# A minibinder against an ABC-type transport auxiliary lipoprotein

The target was an ABC-type transport auxiliary lipoprotein component domain-containing protein from Alphaproteobacteria.

Target sequence: MSGRFLSVSMLFFLLGACGFSPDSTFYVLDDSPLPTRSFTLDNADTVIIGVEDISIPTYLDRPQIVIREKEDDTLEMAEFHRWAEHLGDVLPRVVGDAVSERAGYPLAKPATLNRDVFTYRLYIEIMRFDAQKDGAAMLDAWWTITDASGEVLYRTRSVLVEPTGDSYPDIVKTEHFLAKKLGFEIADYYVKNLKNAKKKGAK

Starting binder: MSYFEFQDESEYRFKLENLRKLFSFAEKDPKNKTYLSGALYLIEELQNYAGSINPEELEEMKKKVKEMMDKL

Predicted structure:
Amino acid sequence: MSGRFLSVSMLFFLLGACGFSPDSTFYVLDDSPLPTRSFTLDNADTVIIGVEDISIPTYLDRPQIVIREKEDDTLEMAEFHRWAEHLGDVLPRVVGDAVSERAGYPLAKPATLNRDVFTYRLYIEIMRFDAQKDGAAMLDAWWTITDASGEVLYRTRSVLVEPTGDSYPDIVKTEHFLAKKLGFEIADYYVKNLKNAKKKGAK
Amino acid sequence: MSYFEFQDESEYRFKLENLRKLFSFAEKDPKNKTYLSGALYLIEELQNYAGSINPEELEEMKKKVKEMMDKL
Repeated sequence: MSGRFLSVSMLFFLLGACGFSPDSTFYVLDDSPLPTRSFTLDNADTVIIGVEDISIPTYLDRPQIVIREKEDDTLEMAEFHRWAEHLGDVLPRVVGDAVSERAGYPLAKPATLNRDVFTYRLYIEIMRFDAQKDGAAMLDAWWTITDASGEVLYRTRSVLVEPTGDSYPDIVKTEHFLAKKLGFEIADYYVKNLKNAKKKGAK
Repeated sequence: MSYFEFQDESEYRFKLENLRKLFSFAEKDPKNKTYLSGALYLIEELQNYAGSINPEELEEMKKKVKEMMDKL
């Protein structure tokens, strides 16, 4: 007798709780207004690096922004502060745009639609990409450049760190800057090691 | 200096600046395994540059990082 009455009362409490959830705030890692794909039609002779799908660890494969706790190195998944776009989808664009910005021309773009135009392929494996409020934001990634056939030309690890503030906008801004620094490092490698070798016919 | 070109020196200084930031964070939070492992990787990478600019600084940082790792 009493068990059926308690079950009905618990159901009413659950329905009431749904009416008090706060709205989530959504953040864009890249807020650049200009598309990069328009310039690829104007320069068929330009060497193009295709940024392949990025390997994202499971703890980042979620919409919530991840905060690393200082005292016990645990992770908070921010329920009400979320990425507007999956990191795996946005990071190829952000890194590619940074590579192109540093090189001074449209060198790199995401490889999701047209692999046949790429001279080189860029693979990125994210090991860590998170921030501590009023602490460090860190990007720890392996990256690999291959030729068009998939032959590995270079593989290295980048461990990038920047101080950040205590707000989610500060963290998003700092994490965007880390993704850009990764692209800058990759562009510098290309210019130093691959650009002139391609012109000489070494590859 | 004989093996260290201008662009190699610029890359070395970029990585060294990043290492100094990471080491500073590790000193403030020596329980953070990511800071310690990252710092050690960068130190060893920088030690492999021919004509390292600050070999004594790198070796001192390496000793301190390893001491912090031993306390984990």

All structures and effects described here come from computational prediction, and none was measured.

## The first helix and its neighbors

F25L was predicted to diminish binding. The binder's Phe25, in its first helix, had lain across the target's Gly135, Ala136, Val161 and Pro163. Leucine reached only Ala136 and the binder shifted, suggesting that this patch needs a broad side chain to cover it.

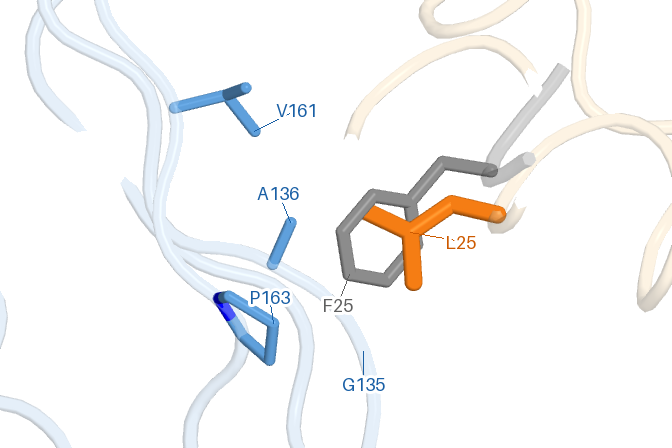
F25L beside the target's Gly135, Ala136, Val161 and Pro163, with the old side chain gray, the new one orange and target residues blue. Each close-up shows one of several predicted models, with close polar atoms joined by dashes; the description keeps to bonds found in a majority of the models.

With F14M+N18L, the modelled interface deteriorated. In the same helix, Phe14 had rested against the target's Lys181, while Asn18 hydrogen-bonded to the backbone of target Val159 and Val161. Leucine cannot make such bonds, but the mutant could not be placed reliably, and neither replacement could be singled out.

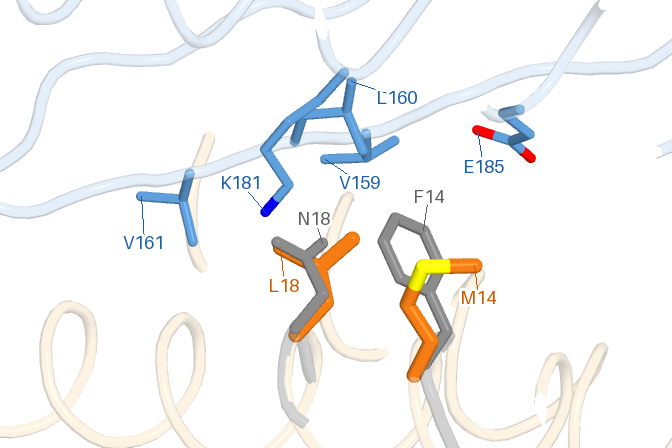
F14M+N18L laid onto the earlier pose, near target Val159, Leu160, Val161, Lys181 and Glu185.

Q7D was predicted to be tolerated, and the starting design remained the running best. Gln7, in the binder's N-terminal loop, only grazed the target's Lys192, and aspartate found no lasting partner, so there was apparently little to lose.

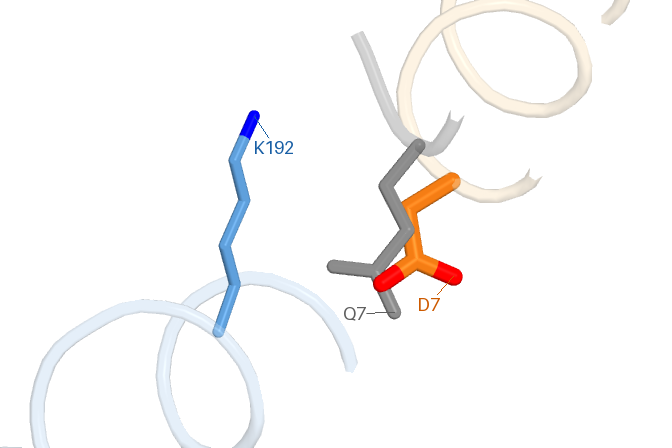
Q7D near the target's Lys192.

F25A+T34Y was strongly disfavored by the calculation. Alanine removed the ring at binder position 25, and tyrosine added bulk in the second helix, where Thr34 had touched the target's Met138 and hydrogen-bonded to its Arg128. Either could have contributed, and the mutant's placement was too uncertain to interpret.

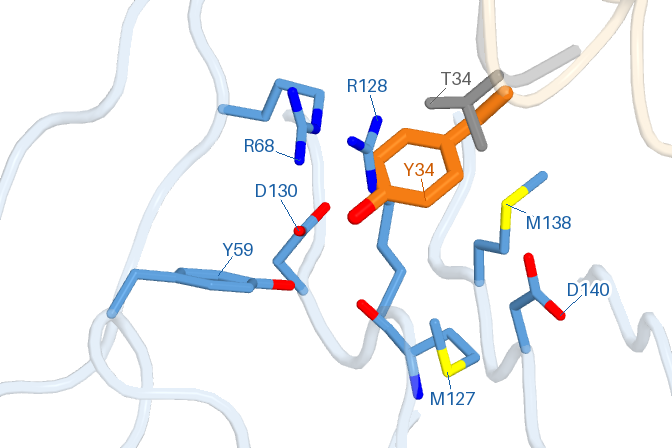
T34Y laid onto the earlier pose, near target Arg68, Arg128, Asp130 and Met138.

## Around the target's Glu185 and Lys192

For S10E+E11Q, predicted affinity was higher, making this mutant the running best. At the start of the first helix, Glu11 had formed a salt bridge with the target's Lys192. Gln11 instead hydrogen-bonded to target Tyr154 and Glu185, plausibly because an amide can donate a bond to a carboxylate that would repel glutamate. Glu10 brushed target Asp188 and Lys192, where serine had made no steady contact. The binder also moved, bringing Phe14 against target Leu160 and costing Asn18 its bonds to the target backbone, so the gain belonged to the pair.

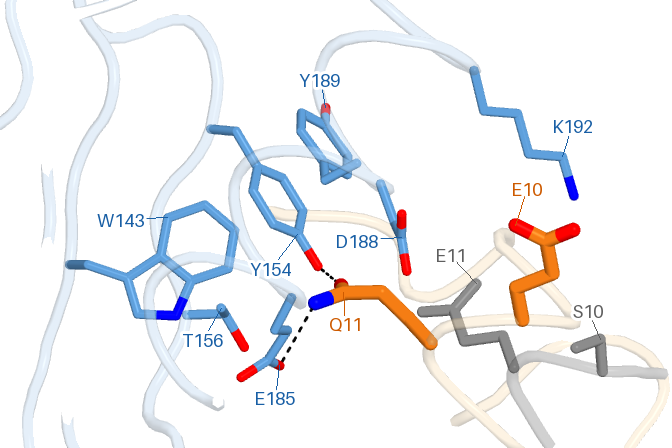
S10E+E11Q among target Tyr154, Glu185, Asp188 and Lys192.

The modelled interface improved with D8S+K15R, and both replacements were carried forward. In the loop, Ser8 gave up aspartate's salt bridge to target Lys192 and hydrogen bond to Asn193. In the first helix, Arg15 kept lysine's bond to the backbone of target Arg157, adding a hydrogen bond to Thr156 and a salt bridge to Glu185. The binder's Asn18 also regained the backbone of target Val161. Arginine's ability to engage several partners is an attractive explanation, though it was not tested alone.

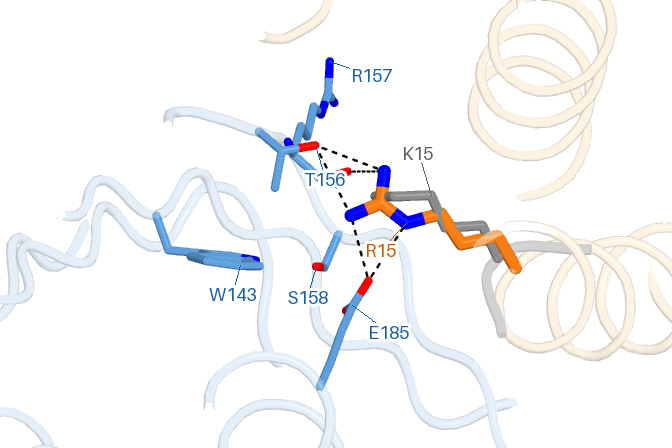
K15R with target Thr156, Arg157, Ser158 and Glu185.

Q7D+F14M was predicted to be very damaging. Binder position 7 had no steady contact before or after. Phe14, however, had nestled against the target's Leu160, Lys181 and Glu185, whereas methionine only skimmed Arg102, Glu185 and Asp188. The earlier tolerance of Q7D pointed to the lost ring as the likelier cause.

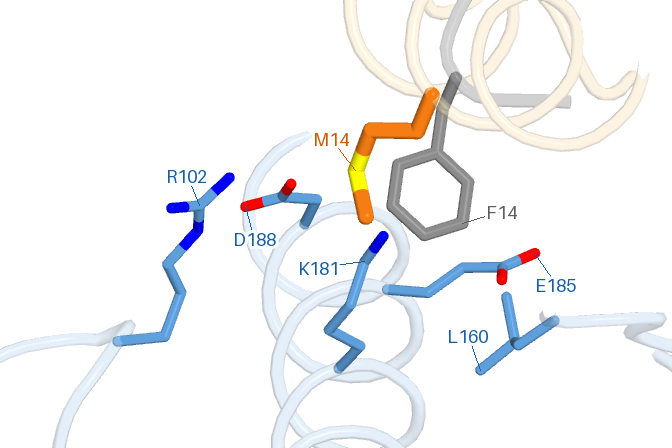
F14M near target Arg102, Leu160, Lys181, Glu185 and Asp188.

S8T lowered predicted affinity. Both serine and threonine leaned on the target's Lys192 from the binder's loop, so the contacts did not explain the loss.

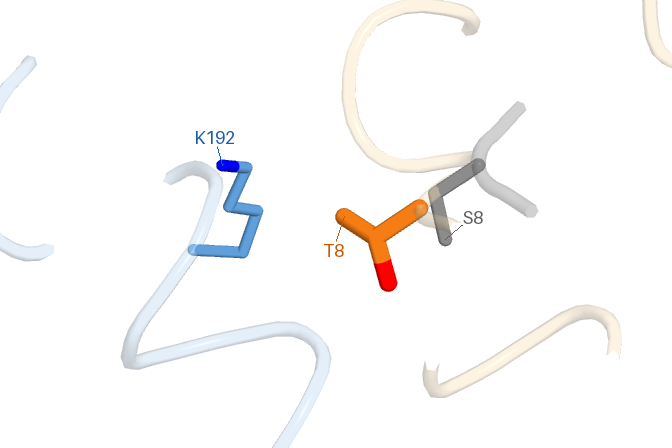
S8T beside the target's Lys192.

F14M alone was predicted to diminish binding sharply, showing that it needed no help from Q7D. Methionine held none of the ring's contacts with target Leu160, Lys181 and Glu185, and the binder's Asn18 lost its bond to target Val161. A flexible chain seemed a poor substitute for a flat, rigid one here.

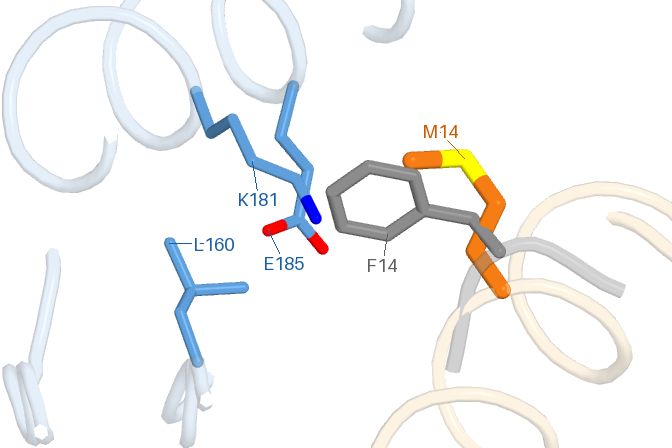
F14M with target Leu160, Lys181 and Glu185.

## Both helices along the target's strands

E45Q was favored by the calculation and joined the running best. Glu45, in the binder's second helix, had made only glancing contact with target Thr156 and Arg157. Glutamine hydrogen-bonded to the Arg157 backbone, probably because its amide supplied a donor that glutamate lacks.

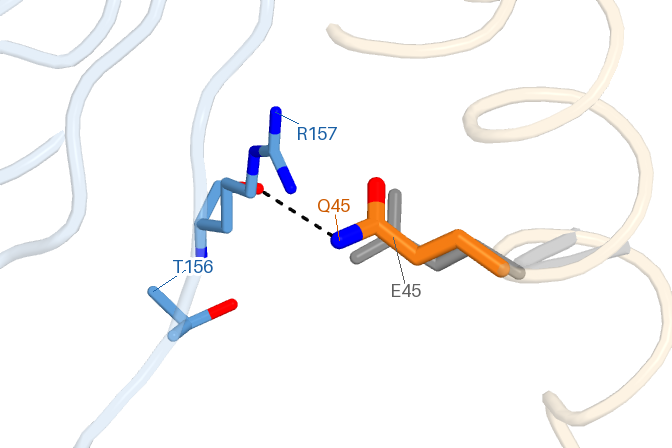
E45Q beside target Thr156 and Arg157.

With S8E+K21W, predicted affinity was much lower. Glu8 still touched the target's Lys192 but formed no salt bridge. In the first helix, Trp21 lay against target Glu162 and Pro163, forfeiting lysine's salt bridge to Glu162. The binder shifted, and its Phe14 and Asn18 both left target Leu160. The bulky indole may have been responsible, but the two replacements were not separated.

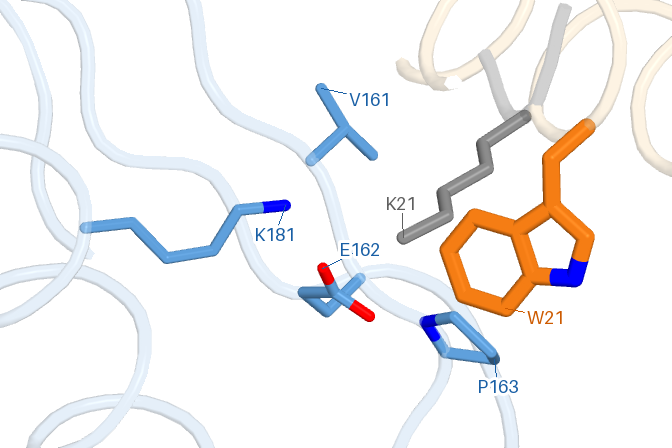
K21W near target Val161, Glu162, Pro163 and Lys181.

F4G+F14Y left predicted binding about the same and was not kept. Tyr14 preserved the contacts with target Leu160, Lys181 and Glu185, consistent with a need for an aromatic ring. In the binder's loop, Gly4 traded a faint touch on target Tyr154 for a backbone-to-backbone bond with Arg155. The binder's Gln11 and Asn18 each lost a hydrogen bond, so gains and losses may have cancelled.

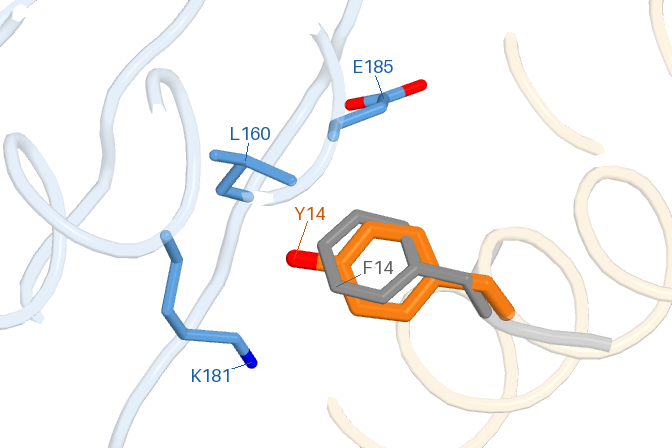
F14Y against target Leu160, Lys181 and Glu185.

The calculation disfavored T34D. The binder's Thr34 now sat against target Arg68, Arg128 and Met138 and hydrogen-bonded to Asp73. Aspartate gained a salt bridge to Arg128, but lost the bonds to Asp73 and put a negative charge beside it. A neutral hydroxyl appeared better suited to this mix of charges.

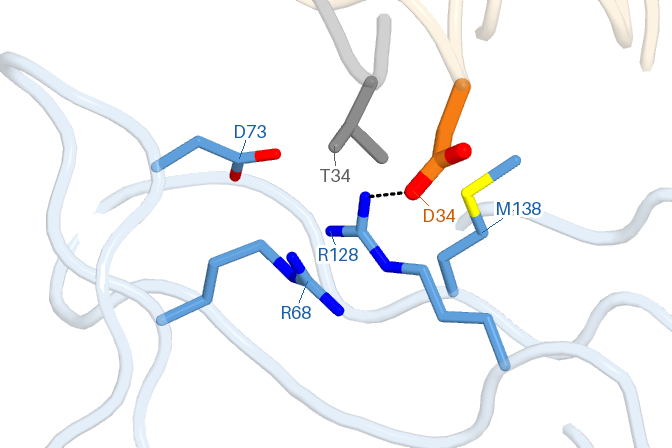
T34D among target Arg68, Asp73, Arg128 and Met138.

F14M, now in the Gln45 background, was predicted to be damaging. Methionine touched target Glu185 but missed Leu160 and Lys181, again suggesting that it could not cover the ring's footprint.

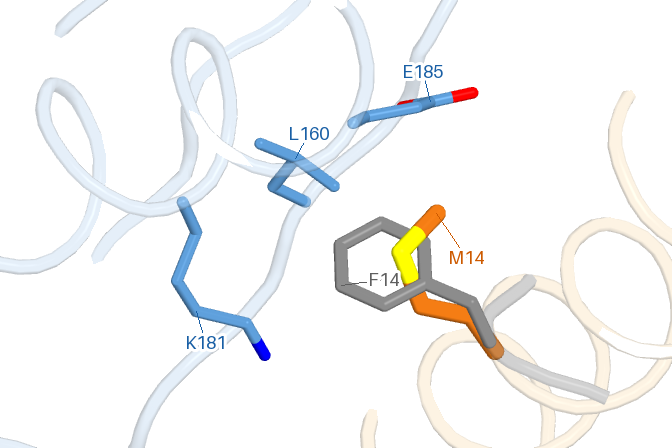
F14M near the target's Leu160, Lys181 and Glu185.

The modelled interface deteriorated markedly with L22I+Q45E. In the first helix, Leu22 had spanned the target's Met138 and Val161, while isoleucine, which branches closer to the backbone, reached only Val161. Glu45 surrendered the bond to the target's Arg157 backbone. Reversing a favored replacement probably accounted for some of the drop, leaving isoleucine's share uncertain.

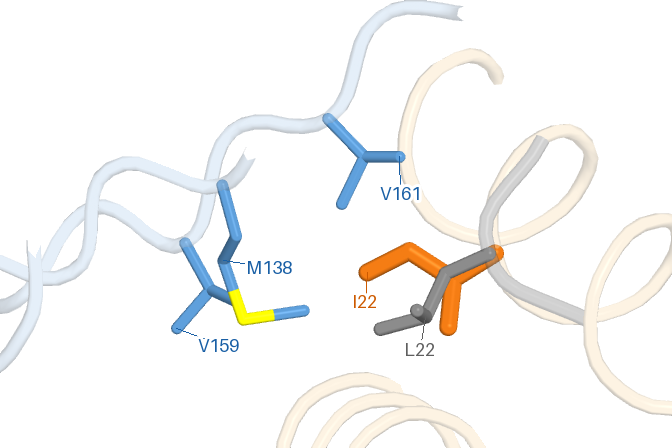
L22I beside target Met138, Val159 and Val161.

N18Y was predicted to diminish binding greatly. Tyrosine touched target Leu160, Val161, Glu162 and Lys181 and hydrogen-bonded to Glu162, yet lost asparagine's bonds to Lys181 and the Val161 backbone. The binder's Lys21 and Leu22 also lost contacts. A small amide fitted against the strand was seemingly worth more than a large ring with a wider reach.

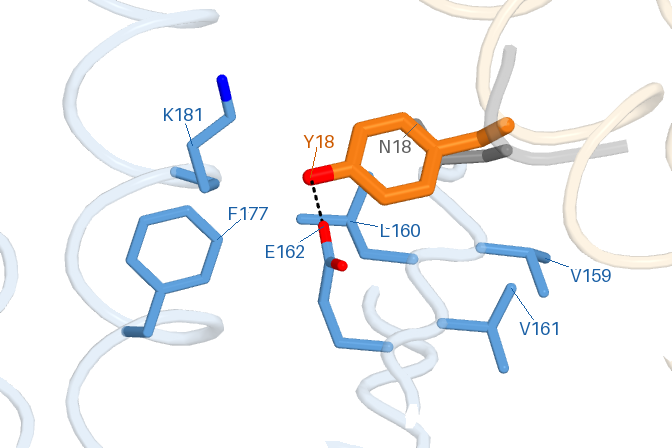
N18Y among target Leu160, Val161, Glu162 and Lys181.

Y41F was predicted to be advantageous and was adopted. In the second helix, either ring lay against the target's Arg157 and Val159, and tyrosine's hydroxyl had made no hydrogen bond to the target. Removing an unpaired polar group may have helped. Far away, the binder's Gln7 settled against target Tyr154, Tyr189 and Asn193, although similar contacts had appeared in disfavored mutants.

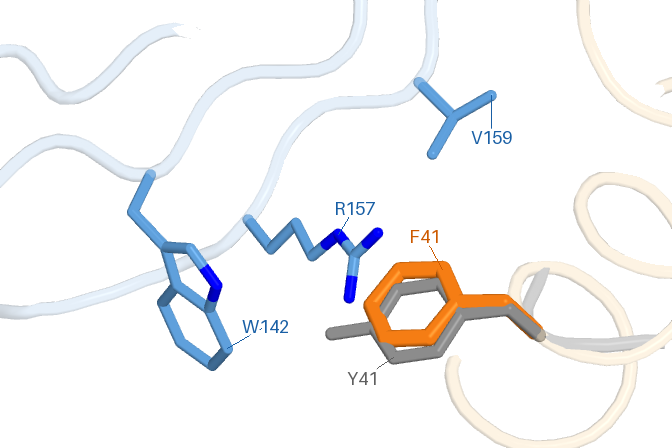
Y41F with target Trp142, Arg157 and Val159.

## The whole interface

The best design overall carried D8S+S10E+E11Q+K15R+Y41F+E45Q. Its interface was modelled with confidence, and its predicted binding was far better than that of the starting design.

Final binder: MSYFEFQSEEQYRFRLENLRKLFSFAEKDPKNKTYLSGALFLIEQLQNYAGSINPEELEEMKKKVKEMMDKL

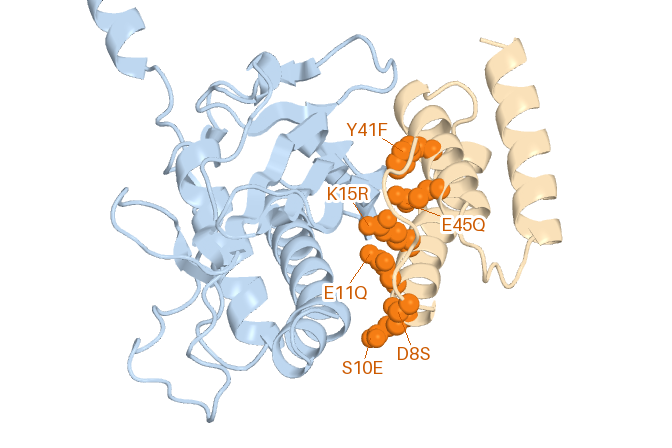
The final complex, with the target pale blue, the binder pale orange and side chains that differ from the start as orange spheres.

The predictions favor a binder that lays aromatic rings on the target's strands and their neighbors: Phe14 (or perhaps tyrosine) against Leu160, Lys181 and Glu185, Phe25 across the patch from Gly135 to Val161 and Pro163, and Phe41 against Arg157 and Val159. Leu22 appears to suit the space between target Met138 and Val161.

Around these, they favor well-placed hydrogen bond donors. The binder's Asn18 and Gln45 reach the target's backbone at Val161 and Arg157, and neutral Thr34 sits between target Arg128 and the acidic loop containing Asp72 and Asp73. With evidence only from paired replacements, Gln11 and Arg15 suit the surroundings of target Glu185, and Lys21 complements target Glu162.

The calculation advises against methionine at binder position 14, leucine at 25, tyrosine at 18, threonine at 8, and the acids tried at 34 and 45. On this target, an extra salt bridge or a larger side chain was not predicted to pay when it displaced well-fitted hydrogen bonds.